The target is a molybdenum cofactor synthesis domain from the archaeal order Acidilobales. Its binding site combines helical surfaces, a short stretch of strand and the adjoining loops.

Target sequence: MKAFALVITSDSVFKGVVNDEITPIVEKALEERGYQLVHRVVVPNDVYAIREAVADAASRADVVLVTGGTGLSPRDVSIEAVKLISSKELPGFGEVFRLKSLEQVGLNAMLSRASAFLVGSSLVFVTPGSPQAVRLALELILPVVDHALAQARGEPHRH

Starting minibinder, 64 residues: MKDRAKYLFEMIEEVKENGTEENYANIVKNVYQITSSPAFEDSFTDEDREEAKSMYEKVIEKEQ

Co-folded model of the target and the binder:
């Protein structure tokens, strides 16, 4: 059974002035598929905090979901932070995410920098932080995640 | 390069001054999670960790 970690990047959730609406969504989606959320942390929108939290999460889980920090604001640094500790980028996740996001938000989809990365032997998916974006990301990730992990780990006996 | 611990404690003070008691309890818990984690060992002094722990313990006492 694959283990997931959640890293929420949000100054407002970290400050406790905005409620975490993301964790319940992730827990429900994982439970429905028989996956487990084994680690959850909230960090401010700081490159160092995000880098350290993701490295730790990747050591604990097979998959890390990083929510938030994908826009154009100077505070949107999640992609940059994860890229710094990654060995590969999987840009196809971001491409499919934006394609599907067009159906939900129109041309604003192009303003999202969602992507995915290999960190050690774990996959890290970086998504926008809205409930709608997280639900979409989970719909794209969960059907393929076992196959993607097997490939990332060099496991030859698929099918 | 700014003092990372100072930034977090300044956020706590901002919330204490401008937020609700619930907002304050939440940020103190979030800061404690980071400062008590081995993953962030090099980011904090023992004094930083003890201060965050002390704030956390006071929050938990009030919630009883």

At the outset, the binder's first two helices surround the target's Phe14, Lys15 and Gly16, while its loops reach the target helix running from Tyr48 to Asp56. All structures and binding effects here come from computational prediction, not laboratory measurement.

## Mutant 1

Does R4P/L8F/I27Q raise, lower or preserve binding? It lowers predicted binding sharply. In the starting design, Arg4 forms a salt bridge with target Asp46, while Leu8 and Ile27 rest against target Phe14 and Lys15, respectively. The mutant cannot be placed reliably, and no single edit can be blamed.

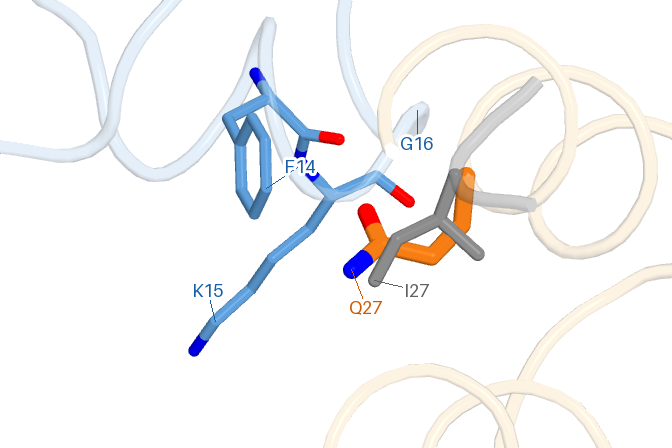
I27Q beside target Phe14, Lys15 and Gly16, with the old side chain gray, the new one orange and target residues blue. These views use one predicted model apiece and draw its polar contacts as dashes; some don't hold up in repeat predictions, and the text doesn't count them.

## Mutant 2

Does Y7W/M11Y/Q33D make the binder stick better? No, predicted binding is far worse. Trp7 gains contact with target Pro44, and Tyr11 keeps methionine's partners. But Asp33 loses glutamine's hydrogen bond to the target's Arg40 backbone and its contact with Val41, perhaps because aspartate is too short.

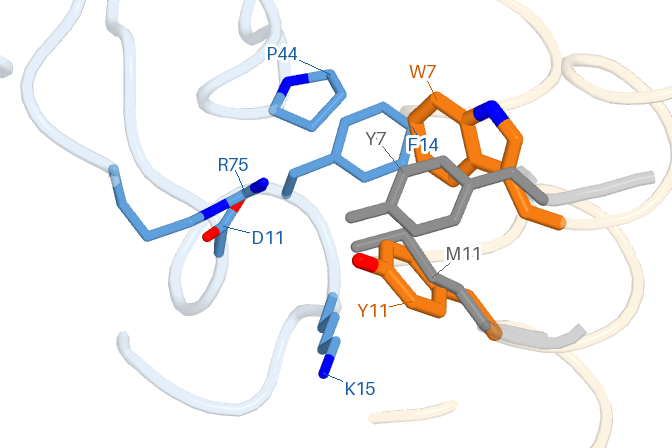
M11Y and Y7W with target Asp11, Phe14, Lys15, Pro44 and Arg75.

## Mutant 3

Does the N23Q mutant hold on as well as before? No, it is predicted to hold less well. The longer Gln23 still touches target Gly16 and Val17 but gives up the hydrogen bond to Gly16's backbone. The binder's Asn26 also loses its hold on that glycine, which may contribute.

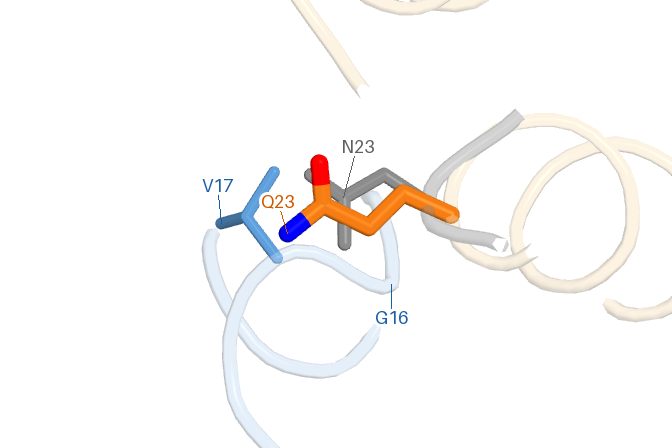
N23Q beside target Gly16 and Val17.

## Mutant 4

Is binding diminished by V15Y/A39T/F40V? Yes, greatly, according to the prediction. Val15 originally touches target Lys15, while Ala39 and Phe40 cover target Glu52, Ala53 and Asp56. No dependable arrangement emerges for the mutant, so the loss of the aromatic ring is only one possible cause.

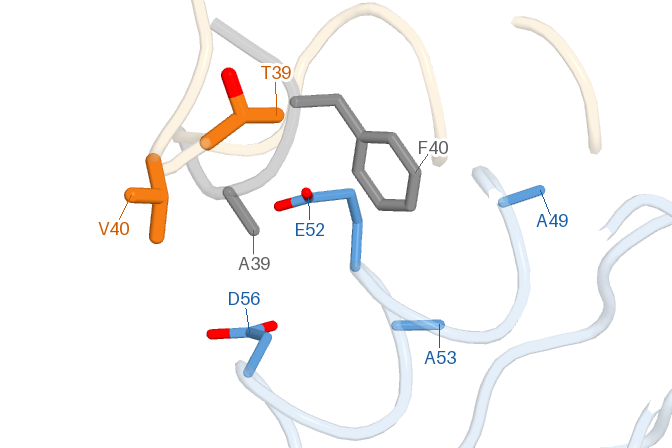
F40V and A39T, laid onto the earlier pose, near target Ala49, Glu52, Ala53 and Asp56.

## Mutant 5

True or false: R4V/L8R/N30D makes a weaker binder? True, it is predicted to be much weaker, with no trustworthy placement. The edits remove the salt-bridge partner of target Asp46 and put charges at two positions that touched target Phe14. Any of these changes could matter.

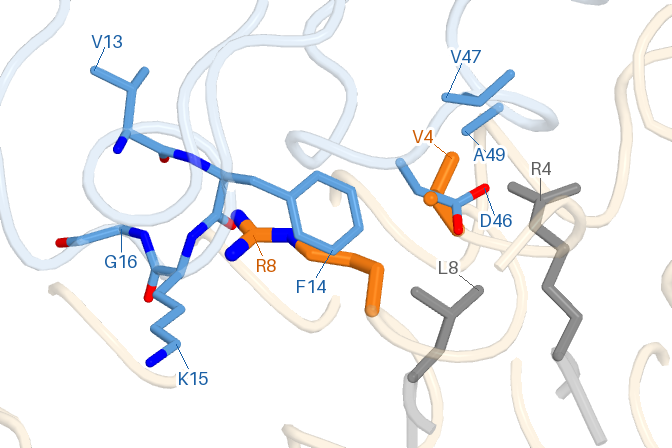
R4V and L8R, laid onto the earlier pose, near target Phe14, Asp46 and Ala49.

## Mutant 6

Does I27Y/V31L/I34F raise binding, lower it or leave it alone? Modelled binding falls steeply. The original side chains fit against target Phe14 and Lys15, and each replacement is larger. Crowding is plausible, though the mutant's position is too uncertain to tell.

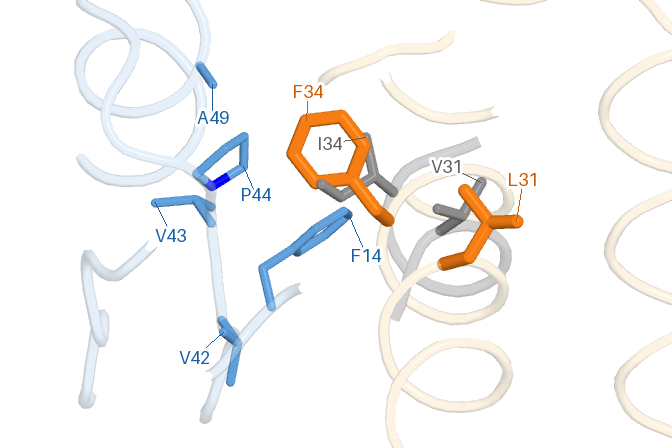
I34F and V31L near target Phe14, Val42, Val43 and Pro44.

## Mutant 7

Would you expect N26V to help the binder stick? It does improve predicted binding, and this mutant becomes the current lead. Val26 stays against target Gly16 without asparagine's hydrogen bond, and the binder's Asn30 loses its bond to target Val13. These losses do not explain the gain, though a nonpolar group may be cheaper to bury here.

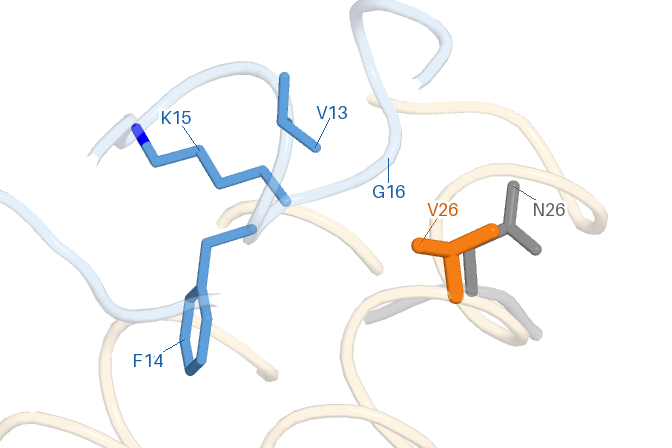
N26V beside target Val13, Phe14, Lys15 and Gly16.

## Mutant 8

With N30M, does the binder keep its grip? No, the predicted grip is far weaker. Asn30 lies against target Phe14 and hydrogen-bonds to its backbone, a role methionine's side chain cannot fill. The binder shifts, Met30 lands on target Asp46, Tyr48 and Ala49, and the binder's Leu8 leaves Phe14.

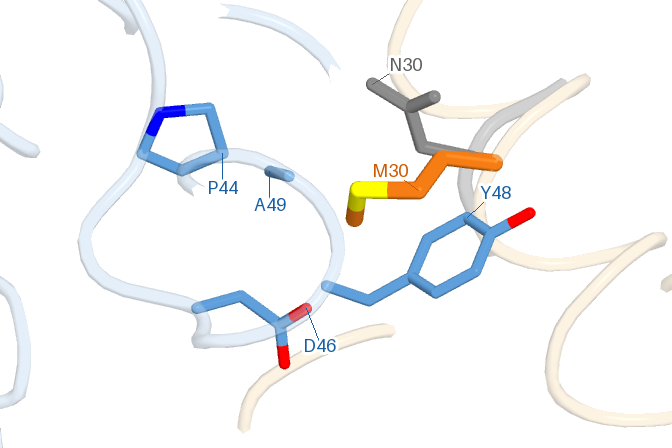
N30M, with the old binder laid onto the new pose, near target Pro44, Asp46, Tyr48 and Ala49.

## Mutant 9

Is binding diminished in the R4G/N18E/I34L mutant? No, it is predicted to be enhanced, and all three edits join the current lead. Gly4 gives up arginine's contact with target Tyr48, position 18 stays off the interface, and Leu34 meets target Phe14 as isoleucine did. Leucine may fit the ring better, but its effect is not isolated.

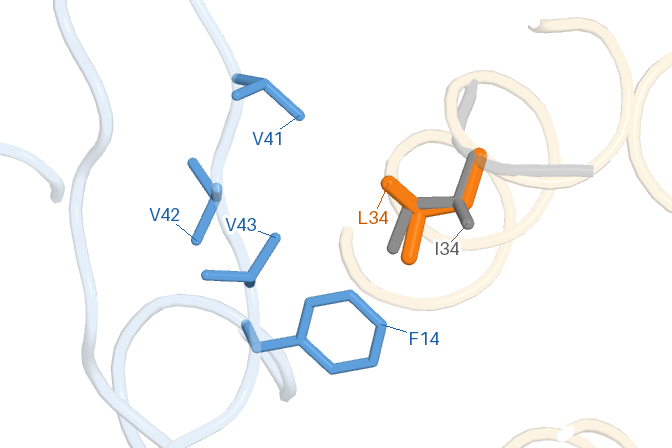
I34L with target Phe14, Val41, Val42 and Val43.

## Mutant 10

True or false: N23Q weakens the current lead? False, predicted binding barely shifts, and the edit is not kept. Gln23 again touches target Gly16 without the hydrogen bond. Perhaps this costs less now that binder position 26 has no hydrogen bond of its own to lose.

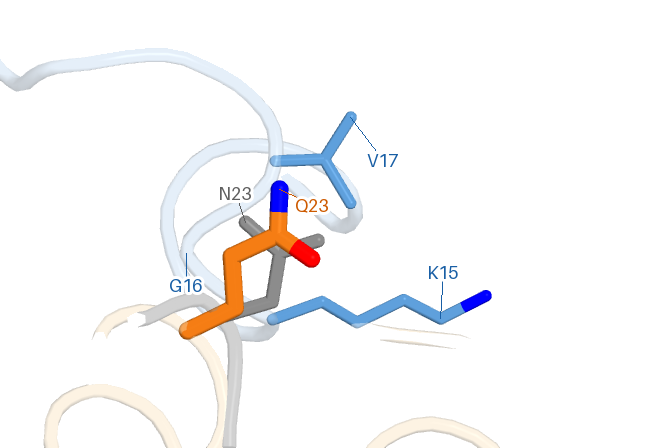
N23Q beside target Lys15, Gly16 and Val17.

## Mutant 11

Does E14Q/I27K/F40N strengthen, weaken or preserve binding? It weakens computed binding severely. Glu14's salt bridge to target Lys15 disappears, and the binder docks differently. Lys27 pairs with target Glu52, whereas isoleucine covered Phe14 and Lys15, and Asn40 leaves the target helix for Val42. New polar contacts apparently cannot replace the original fit.

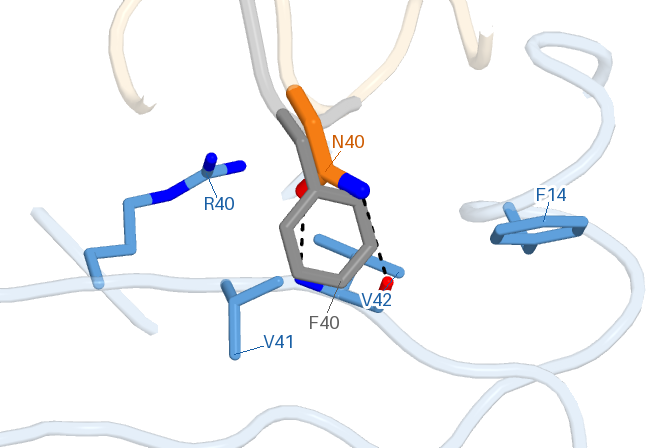
F40N, with the old binder laid onto the new pose, near target Phe14, Arg40, Val41 and Val42.

## Mutant 12

Does D3E/N23Q/E61A give a tighter hold? No, predicted binding stays roughly where it was, and the current lead stands. Binder positions 3 and 61 have no lasting target contact before or after. Gln23 loses the backbone hydrogen bond while touching target Gly16 and Val17.

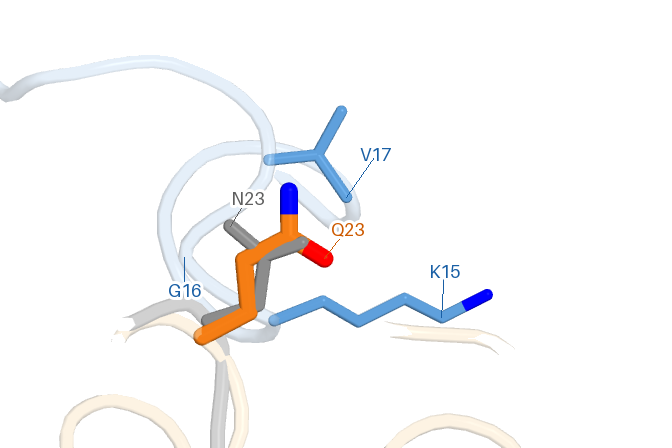
N23Q near target Lys15, Gly16 and Val17.

## Mutant 13

Does the N30S mutant still hold the target as well? No, it is expected to hold far less well, and no reliable complex emerges. Serine is polar but probably too short to reproduce both Asn30's packing against target Phe14 and its bond to that residue's backbone.

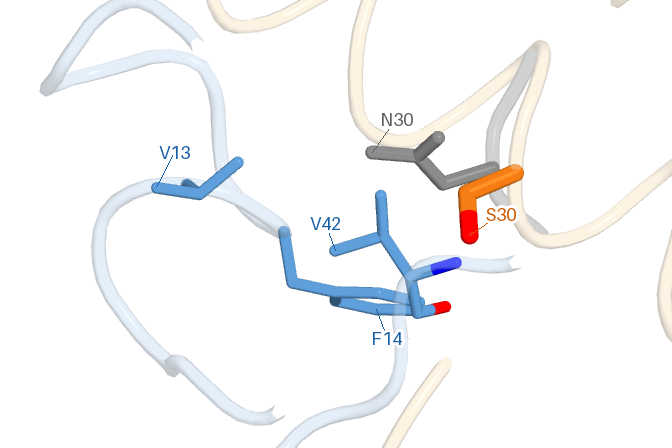
N30S, laid onto the earlier pose, near target Val13, Phe14 and Val42.

## Mutant 14

Is binding reduced by I27Y alone? Yes, the predicted reduction is large. Tyr27 still touches target Phe14 and Lys15, but binder Met11 loses contact with that phenylalanine, and binder Ser43 loses its hydrogen bond to target Tyr48. The bulkier ring seems to disturb the wider fit.

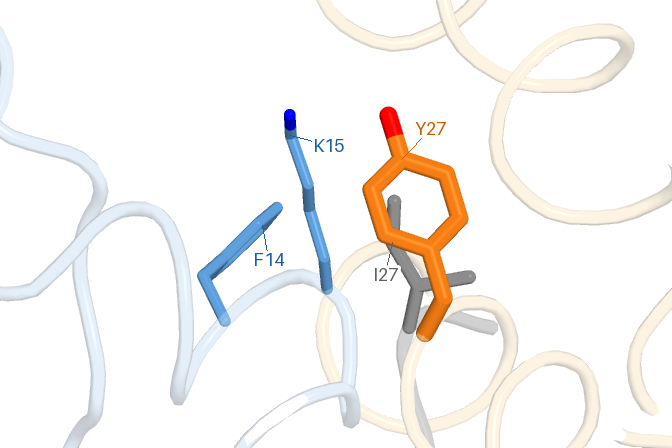
I27Y against target Phe14 and Lys15.

## Mutant 15

True or false: E10D/D48E/M55L weakens binding? False, computed binding hardly moves, and the edits are left behind. These conservative swaps lie at positions with no persistent target contact, which probably explains their small effect.

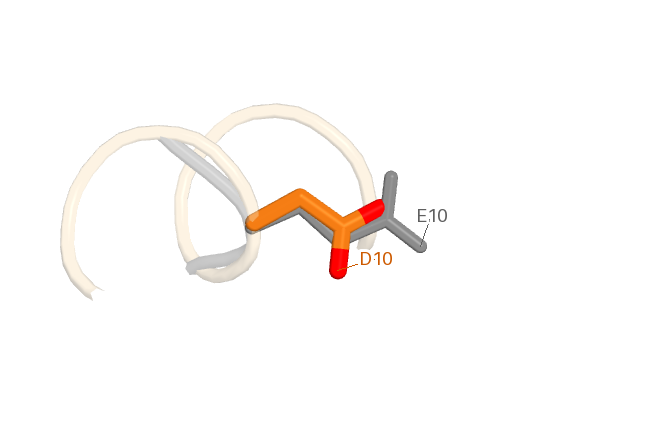
E10D, with no target residue close enough to draw.

## Mutant 16

Does I12V raise, lower or preserve binding? It roughly preserves predicted binding, so the current lead is unchanged. Neither isoleucine nor the smaller valine steadily engages the target from this spot in the first helix.

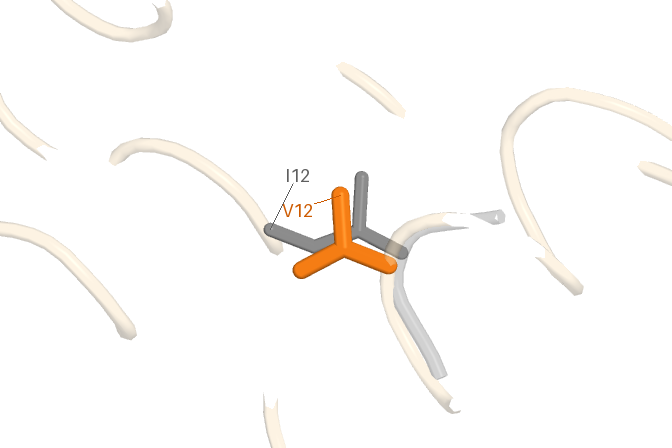
I12V, with no target residue near enough to show.

## Mutant 17

Does V31E make the binder stick better? No, modelled binding is much worse. Val31 sits against target Phe14, whereas Glu31 only grazes it. A carboxylate is costly to remove from water and likely a poor partner for this nonpolar ring.

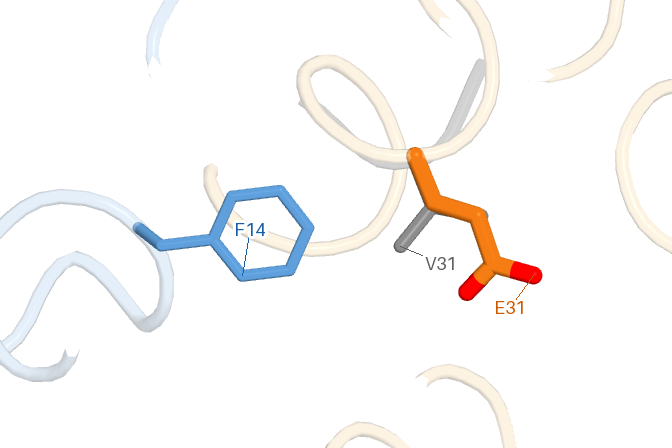
V31E beside target Phe14.

## Mutant 18

Does the N23Q/T35A/K53L mutant hold on as well as before? Yes, and the prediction is better still, so all three edits are kept. Gln23 touches target Gly16 without the old hydrogen bond, and positions 35 and 53 remain off the interface. Elsewhere, the binder's Met1 backbone bonds to target Glu52, Lys2 meets target Tyr48 and Phe40 reaches target Ala49, while Ser43 loses its bond to Tyr48. Alanine and leucine favor helices and may act indirectly, but no edit can be credited alone.

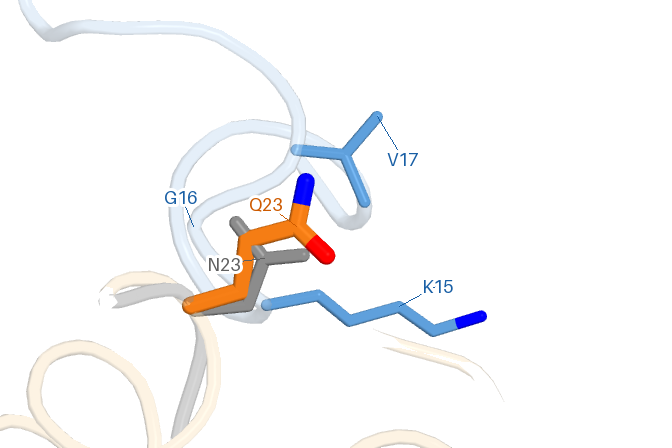
N23Q with target Lys15, Gly16 and Val17.

## The resulting design

Mutant 18 is the best overall, carrying R4G/N18E/N23Q/N26V/I34L/T35A/K53L, and is predicted to bind far better than the starting design.

Its sequence: MKDGAKYLFEMIEEVKEEGTEEQYAVIVKNVYQLASSPAFEDSFTDEDREEALSMYEKVIEKEQ

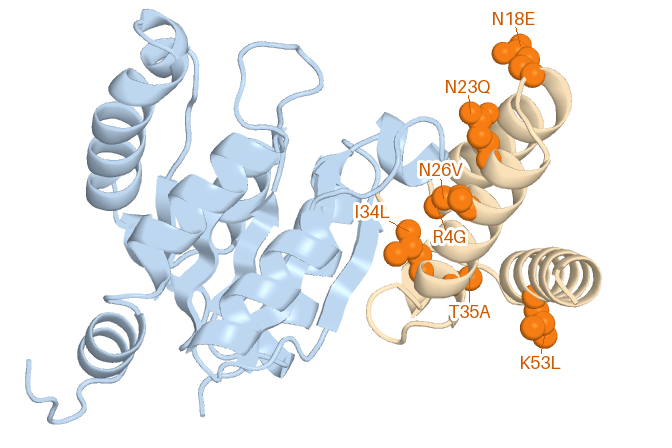
The whole final complex, with the target pale blue, the binder pale orange and side chains that differ from the start as orange spheres.

So what does this target want? The predictions favor a close nonpolar fit around its Phe14, supplied by the binder's Leu8, Met11, Ile27, Val31 and Leu34. They also favor Asn30, whose amide reaches that phenylalanine's backbone. Beside target Gly16, valine is preferred to asparagine at binder position 26, and with it in place, position 23 accepts asparagine or glutamine.

Around this center, the favored design keeps the acidic Glu14 paired with target Lys15, the Gln33 amide bonded to the backbone of target Arg40, and the Phe40 ring on the target helix at Ala49, Glu52 and Ala53. These three are changed only alongside other edits, so their individual importance is less certain.

The predictions argue against tyrosine's bulk at binder position 27, a negative charge at 31, and methionine or serine at 30, while conservative swaps away from the interface make little difference.